Designing a minibinder for a Streptomyces nuclease-related domain-containing protein

Our target is a nuclease-related domain-containing protein from Streptomyces, or possibly one domain of it: MKAHTRRADAQAAACDAGAVGEARTAALLAPLEAAGWKVLHDRRIPGARRANADHIVVTPAARVYVVDSKLWSAKWTVHAEGGRLTHGDAARGGDRSRSVRSLLFETQLVERALEWPVQPLMVIHNAPVAGGRFVVEGIPVMPAHMLVQALVLNDGVRDPRAVLLGERAERVLPPYR

The binder starts from this sequence: DKLDVFVAHLRSRGFEVERQPNGVYLVRPAGSDSPSLFVWFHPDSDAEAYEELVERLRELYRR

Folding the sequences together gives this model.
């Protein structure tokens, strides 16, 4: 039988969904980029061999975010179950704690590379988000359409360090591909 | 404490504030059924920055 073929097809579909989610988030961020915000996509992280940062945002107020994109089935809700990120039902394979651990790890490495505080954010495409938004392990989790509003709401007074910080981010976080 | 001042400022301007880990807050107009918005603390913000944040919050909830 084609057990190898079915696994390869499932892995290819998961990779395609990841690329679609990242592209949708990049499209949401494009107006900020056009307005002078520094936005980096699909970056290698020094010290991480198998991990990329989906999106790095350096704001005019010198705030730095790592934004992780998830495109998950609309059939199930994204929520926190026992403090753990869950898509649908943990008993049916809905536990997404690994995504949280990966994002926290990636954030720490980006902070080290930039020598600057970095805040992780998780955006959900397609799947409903319980309560409209929630926090898990200090990570804001929101529907993707709220991302730009959250970034703009929370950006403060322009900081002259932002330009050099954005240039540093581009140099120390090279494109993955 | 800067976090206490920040929270007190928002509350004095008519917002409910729920504290989350890592300097993240959920903020909405007091007594409202409106969904909360994410707000996070920036340690180098001053009173003027807090007033600008309040105005942005008011604008978002005016709809």
């Amino acid at each position: 039988m084609k057990a190898h073929t079915r696994r390869a097809d499932a892995q290819a579909a998961a990779c395609d969904a990841g690329a679609v989610g990242e592209a949708r988030t990049a499209a949401l961020l494009a107006p900020l980029e056009a307005a002078g915000w520094k936005v980096l996509h699909d970056r290698r992280i020094p010290g991480a061999r198998r991990a990329n940062a989906d999106h790095i945002v350096v704001t005019p107020a010198a705030r730095v975010y790592v934004v992780d994109s998830k495109l998950w089935s609309a059939k199930w809700t994204v929520h926190a179950e026992g403090g753990r990120l869950t898509h649908g039902d943990a008993a049916r394979g809905g536990d997404r704690s690994r995504s949280v651990r990966s994002l926290l790890f990636e954030t720490q490495l980006v902070e080290r590379a930039l020598e600057w505080p970095v805040q992780p954010l998780m955006v959900i495409h397609n799947a409903p988000v319980a309560g409209g938004r929630f926090v898990v392990e200090g990570i804001p989790v929101m529907p993707a359409h709220m991302l730009v509003q959250a970034l703009v709401l929370n950006d403060g007074v322009r900081d002259p360090r932002a330009v050099l910080l954005g240039e540093r981010a581009e140099r120390v976080l090279p494109p993955y591909r | 404490d800067k976090l206490d001042v920040f929270v007190a400022h928002l509350r004095s301007r008519g917002f409910e504030v729920e504290r989350q880990p890592n300097g993240v807050y959920l903020v909405r107009p007091a007594g409202s059924d409106s969904p909360s918005l994410f707000v996070w603390f920036h340690p180098d913000s001053d009173a003027e920055a807090y007033e600008e944040l309040v105005e942005r919050l008011r604008e978002l909830y005016r709809r």

All the structures and binding effects we discuss are predicted by computation, and none is measured in a laboratory.

We begin with the starting design as our reference and make the substitution Phe38Tyr in its third strand. The predicted effect on binding is strongly unfavorable. Phenylalanine lies against the target's Arg133, Phe134, Val135, Pro140, Val141 and Met142. Tyrosine hydrogen-bonds to the backbone of target Phe134 and Val141, but stops packing against Val135 and Val141. The new bonds apparently do not repay the cost of fitting a hydroxyl into this largely nonpolar patch.

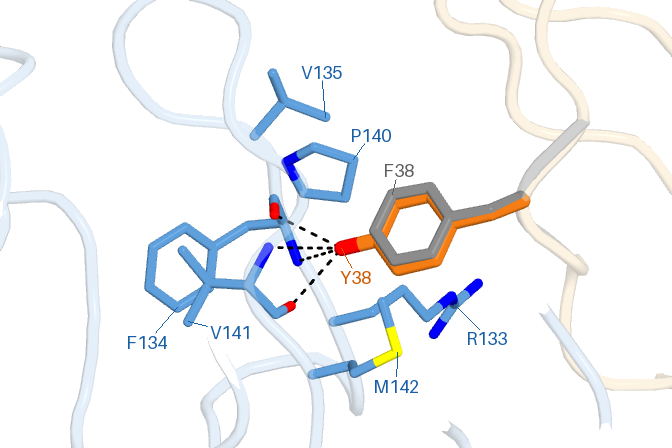
Phe38Tyr, with the old side chain in gray, the new one in orange, and target residues including Phe134, Val135 and Val141 in blue. Throughout, dashed lines are the polar contacts of just the one model drawn; the description keeps to bonds found in a majority of the models.

With Phe38Pro, predicted binding comes out far weaker than for the reference. The backbone hydrogen bond to target Asn154 survives, but all the packing of the ring disappears. Proline is short and generally fits poorly in a strand, so both lost surface and backbone strain may contribute.

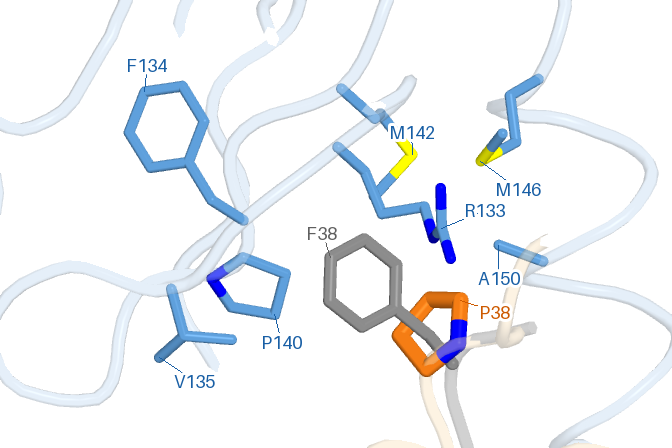
Phe38Pro beside target Phe134, Val135, Pro140 and Met142.

Further along that strand we have Trp40Val, and its computed consequence for complex formation is a loss. Tryptophan hydrogen-bonds to target Tyr65 and rests against Tyr65, Leu121, Pro140 and Asn154. Valine reaches only the target's Gln119 and Asn154. It suits a strand, but seems too small to cover this site.

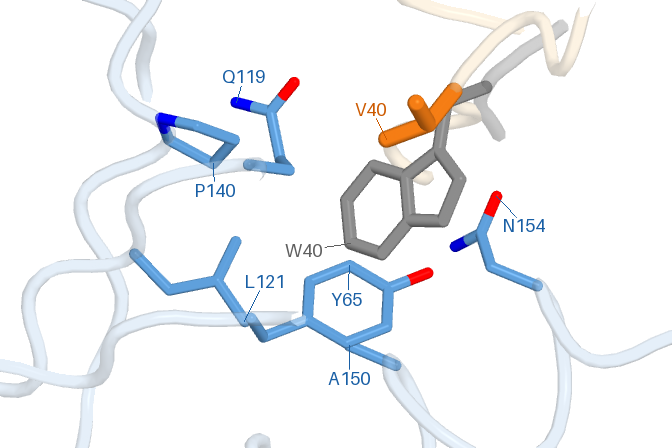
Trp40Val with target Tyr65, Gln119, Leu121 and Asn154.

The next step is Trp40Phe, whose predicted effect on binding is favorable. Phenylalanine gives up the hydrogen bond to target Tyr65, yet keeps tryptophan's packing partners and adds Gln119. Nearby, binder Phe38 loses touch with target Val141. We can infer that the fit of the ring matters more here than that hydrogen bond. This design becomes the reference.

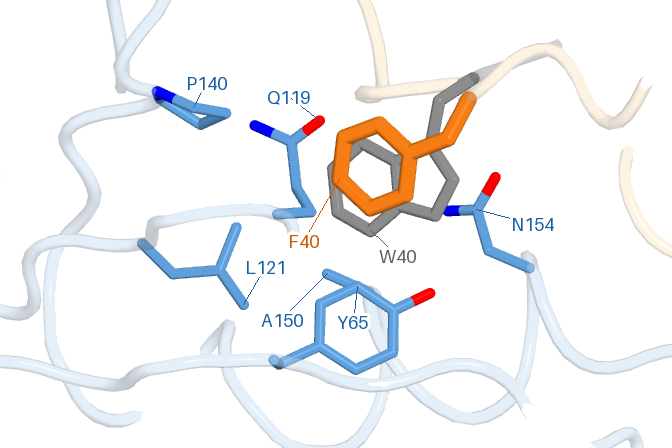
Trp40Phe among target Tyr65, Gln119, Leu121 and Pro140.

With His42Arg, in the loop after the third strand, modelled binding comes out stronger than for the reference. Histidine hydrogen-bonds to target Arg63. Arginine still lies against that residue, but now forms a salt bridge with target Asp159 and a hydrogen bond to the backbone of target Ala61. Binder Phe40 also gains a backbone hydrogen bond to Arg63. These gains appear to outweigh repulsion from the target's positively charged Arg63 and Arg161. The reference now carries both Phe40 and Arg42.

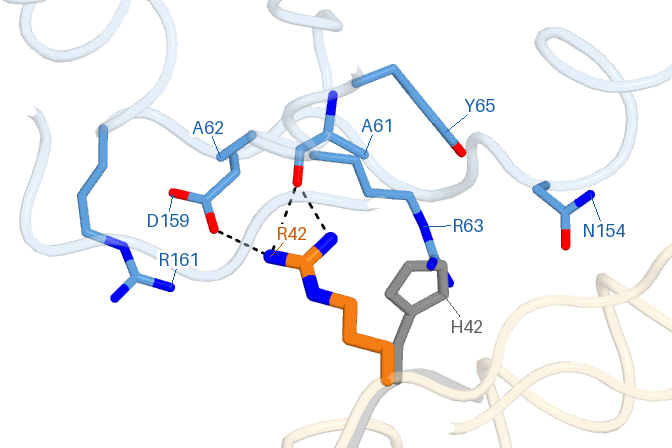
His42Arg near target Ala61, Arg63, Asp159 and Arg161.

Back in the third strand, Leu37Glu makes essentially no difference to predicted complex formation. Leucine touches target Leu153. Glutamate keeps that contact and adds a salt bridge to target Arg133 and a hydrogen bond to target Gln149, while binder Leu60 loses its contact with Leu153. The cost of drawing a charge out of water may cancel the new bonds. We keep leucine.

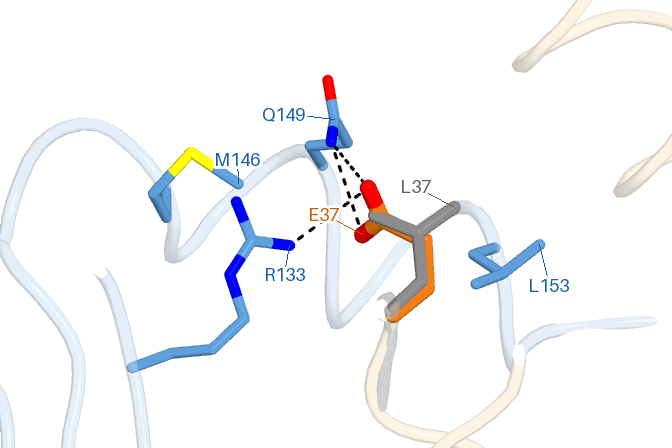
Leu37Glu alongside target Arg133, Gln149 and Leu153.

For Arg28Lys, in the second strand, the computed effect on binding is about neutral. Neither side chain has a lasting contact with the target, and the positive charge is conserved, so there is little for the interface to respond to. The reference keeps arginine.

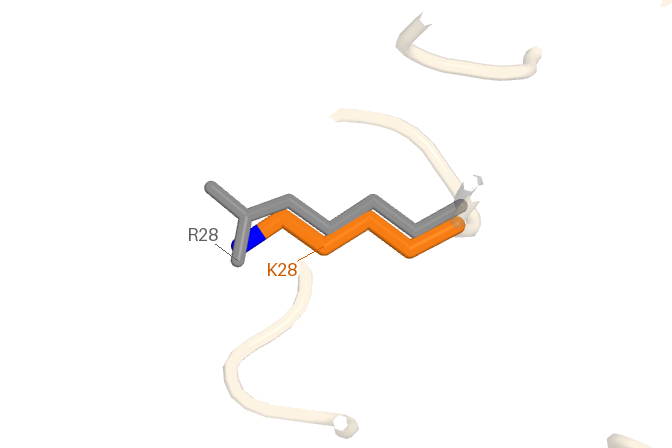
Arg28Lys on the binder, with no target residue near enough to draw.

With Phe40Asp, predicted binding comes out far weaker than for the reference, and the binder can no longer be placed reliably on the target. We therefore cannot describe new contacts. A short, charged side chain is presumably a poor replacement for a ring that covers target Tyr65, Leu121 and Pro140.

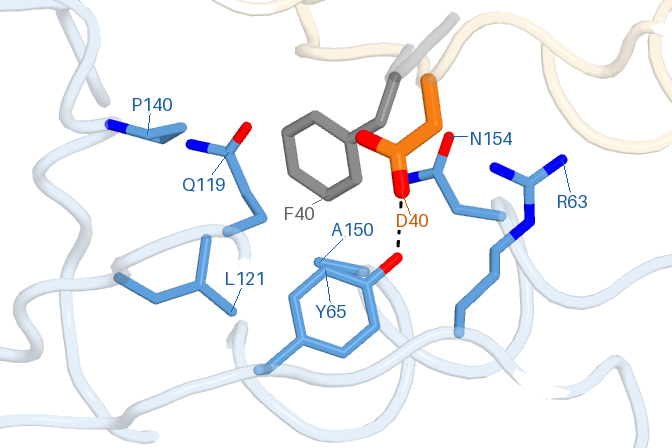
Phe40Asp with target Tyr65, Leu121, Pro140 and Asn154.

Now take Phe40Tyr and its computed consequence for complex formation: a large loss. Tyrosine adds a hydrogen bond to the backbone of target Pro120, but gives up the packing on target Pro140 and the backbone bond to target Arg63. Binder Arg42 also loses its links to target Ala61 and Asp159, bonding to the backbone of Asn154 instead. One extra hydroxyl seems to disturb both the ring and the neighboring loop.

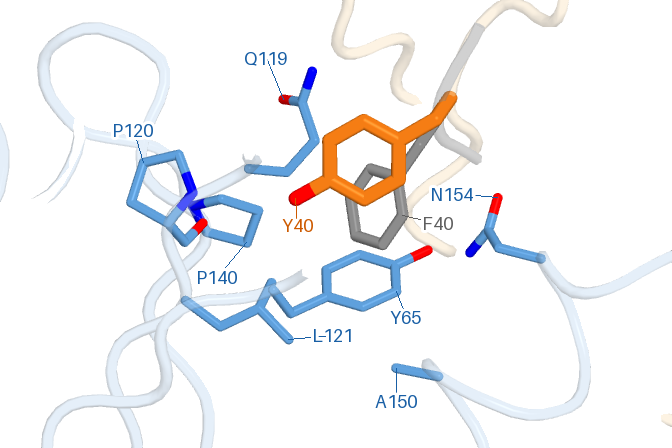
Phe40Tyr beside target Tyr65, Pro120, Leu121 and Pro140.

Phe40Trp restores the original residue, this time alongside Arg42, and its predicted effect on binding is strongly unfavorable. Tryptophan regains the hydrogen bond to target Tyr65 and also touches target Ala150. However, the backbone bond to target Arg63 goes, as does the salt bridge from binder Asp44 to target Arg161. The bulkier ring may shift the adjoining loop, at a cost that its added contacts do not cover.

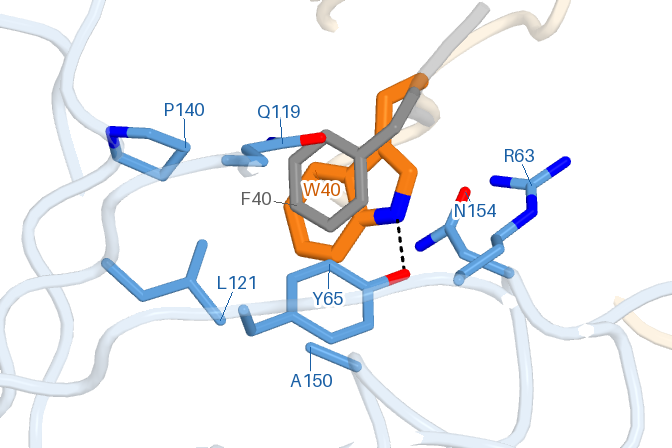
Phe40Trp among target Arg63, Tyr65, Pro140 and Ala150.

With Arg56Gln, in the binder's second helix, computed binding comes out far weaker than for the reference. Arginine hydrogen-bonds to the backbone of target Leu153 and Asp155, whereas glutamine only leans on Leu153. Arginine's reach and positive charge probably suit the backbone carbonyls at the end of this target helix.

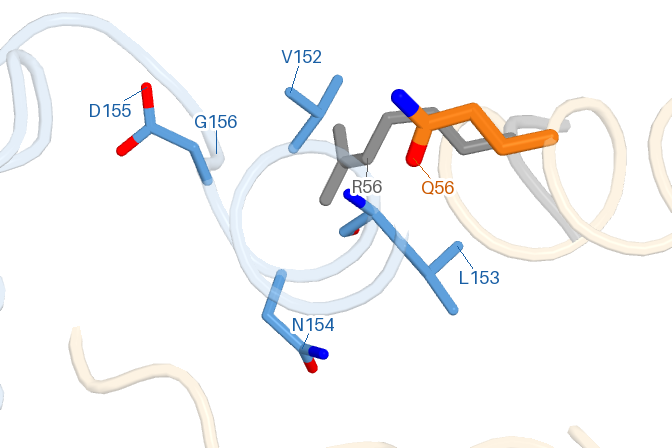
Arg56Gln next to target Leu153, Asn154 and Asp155.

We return to the third strand for Phe38Trp, where the predicted consequence for complex formation is a large loss. Tryptophan retains all of phenylalanine's partners and adds target Ala150, so the contacts alone do not explain the result. The larger ring may simply be hard to accommodate.

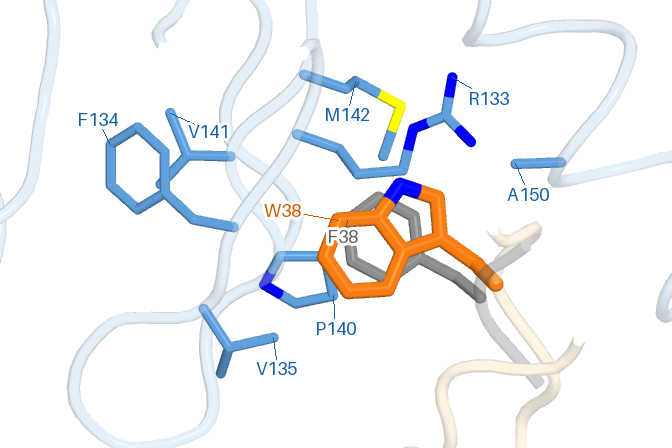
Phe38Trp with target Phe134, Pro140, Met142 and Ala150.

For Phe40Arg, the modelled effect on binding is strongly unfavorable, and no dependable arrangement of the complex emerges. Charges of both signs have now fared badly in place of this ring, which suggests that the surface around target Tyr65, Leu121 and Pro140 prefers a nonpolar partner.

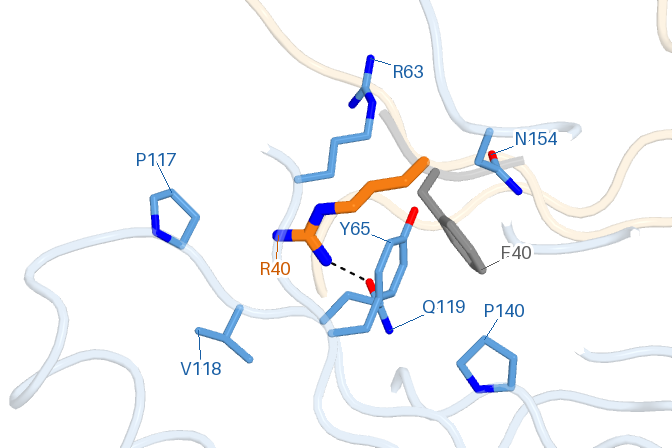
Phe40Arg with target Arg63, Tyr65, Gln119 and Pro140.

With Arg62Ala, near the end of the second helix, predicted binding comes out about equal to the reference. Neither residue makes a persistent contact with the target, which fits the lack of change. We do not carry the substitution forward.

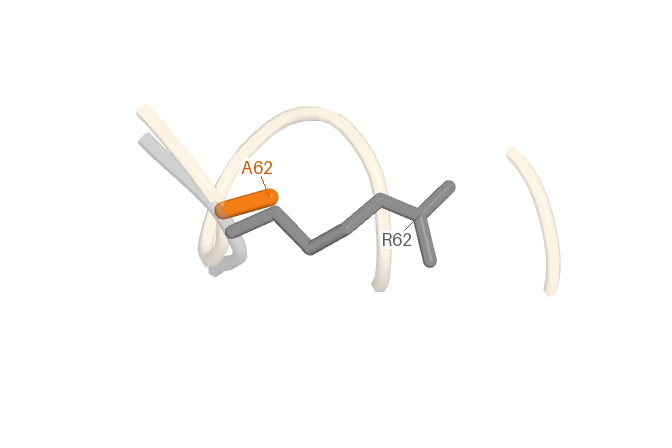
Arg62Ala on the binder, with no target residue within drawing distance.

In the same helix, Leu57Glu brings a large loss in computed complex formation. Leucine sits against target Leu153, while the glutamate variant has no trustworthy bound position. A charge here may spoil that nonpolar contact, or the way the helix packs within the binder.

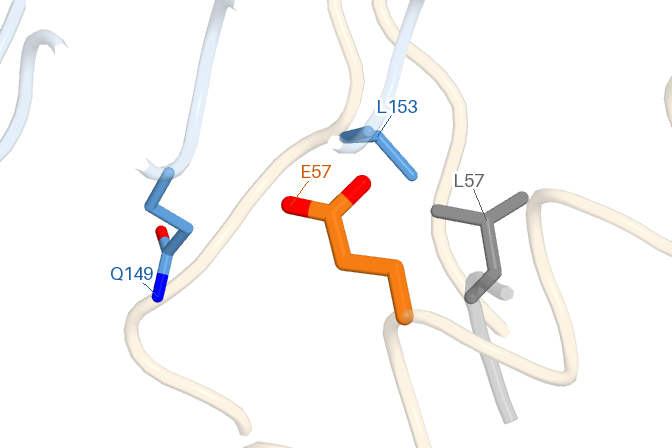
Leu57Glu laid onto the reference pose, beside target Gln149 and Leu153.

The next step is Phe38Met, and its predicted effect on binding is unfavorable. Methionine keeps the contacts with target Arg133, Phe134 and Pro140, but loses Val135 and Met142. A new hydrogen bond from binder Asn22 to the backbone of target Gly138 does not make up the difference. A flexible nonpolar chain seems to do only part of the ring's job.

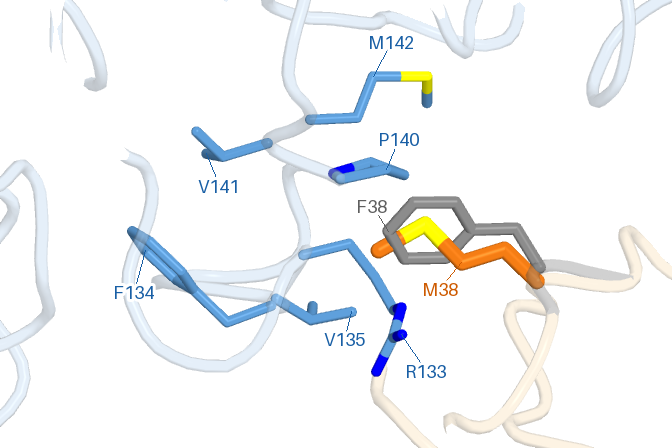
Phe38Met near target Arg133, Phe134, Val135, Pro140 and Met142.

With Val39Gln, between the binder's two third-strand phenylalanines, modelled binding comes out far weaker than for the reference. Valine only grazes target Leu153 and Asn154, yet with glutamine the binder's placement becomes uncertain. Direct contacts hardly account for this. Valine favors strands and may support the fold that presents both rings.

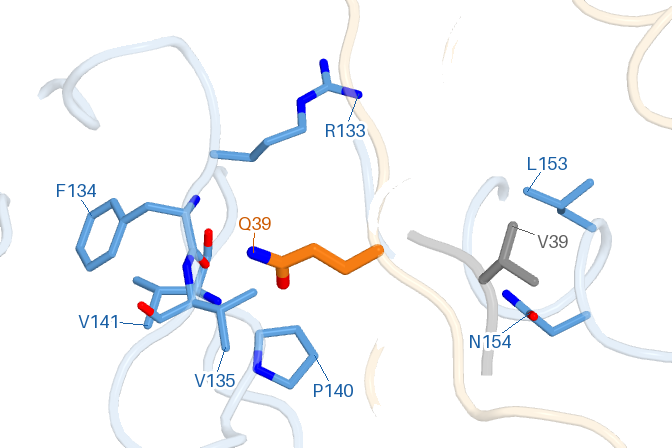
Val39Gln laid onto the reference pose, with target Pro140, Leu153 and Asn154.

For Leu60Ala, in the second helix, the predicted consequence for complex formation is no real difference. Leucine's contacts with target Gln149 and Leu153 vanish. Binder Leu53 also leaves Leu153, and binder Arg56 loses its bond to the backbone of target Asp155. The contacts do not tell us why these losses cost so little. The reference keeps leucine.

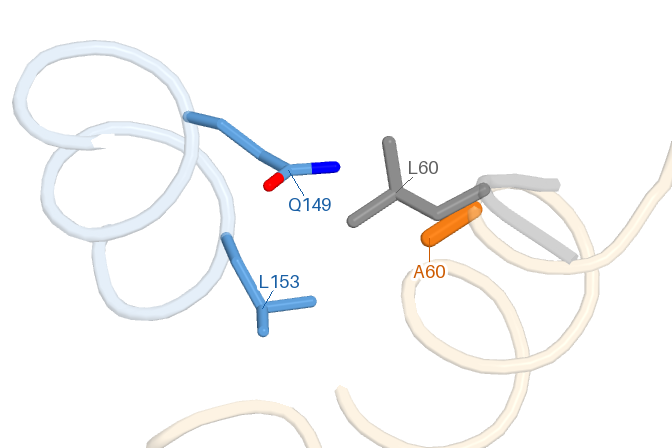
Leu60Ala beside target Gln149 and Leu153.

In the second strand we make Val24Thr, and the computed effect on binding is unfavorable. Valine rests against target Pro140, whereas threonine only brushes that residue and the target's Gln119 and Val135. The two side chains have similar shapes, so trading a methyl for a hydroxyl probably weakens a useful nonpolar contact.

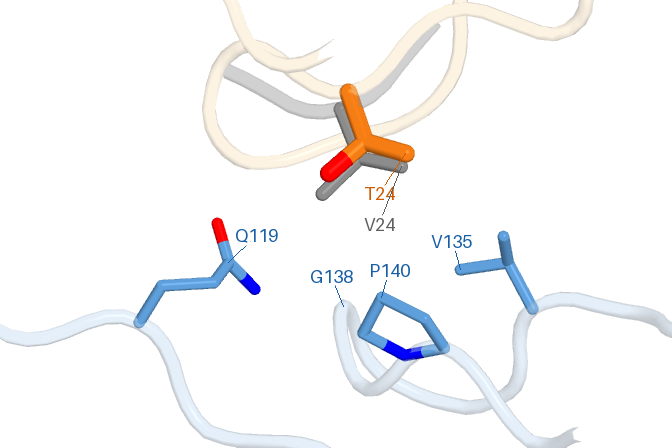
Val24Thr with target Gln119, Val135 and Pro140.

The best design overall carries Trp40Phe and His42Arg. It is predicted to bind far better than the starting design, and its interface is modelled with confidence. Here is its sequence: DKLDVFVAHLRSRGFEVERQPNGVYLVRPAGSDSPSLFVFFRPDSDAEAYEELVERLRELYRR

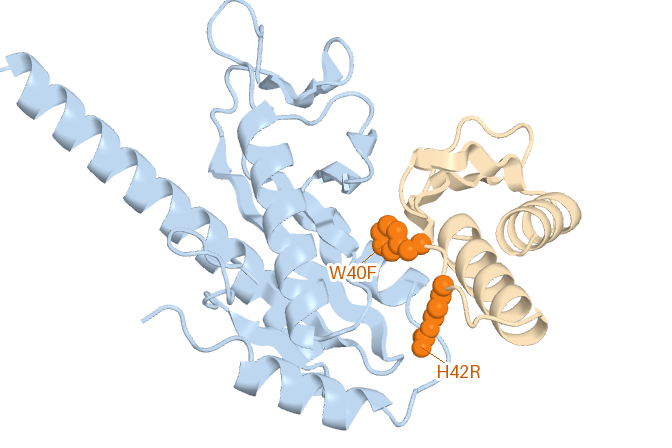
The whole complex, with the target in pale blue, the binder in pale orange, and the Trp40Phe and His42Arg side chains as orange spheres.

So what does this target want from a binder? The predictions favor a strand that bonds through its backbone to target Arg133, Asn154 and Arg63 and presents phenylalanine at positions 38 and 40. Binder Phe38 covers the patch around target Phe134, Val135 and Met142, binder Phe40 covers target Tyr65 and Leu121, and both meet target Pro140.

Around those rings, the predictions favor arginine at binder position 42, reaching target Asp159 and the Ala61 backbone, and arginine at position 56, reaching the target backbone around Leu153. They also prefer the binder's nonpolar Val24, Val39 and Leu57 to the polar replacements tried. Binder positions 28, 37, 60 and 62 each tolerate the one substitution tested there.

The predictions argue against making either ring larger, replacing it with a nonaromatic side chain or adding a hydroxyl, and against putting a charge at binder position 40 or 57. On this surface, they favor an added hydrogen bond or salt bridge where the packing around it stays intact.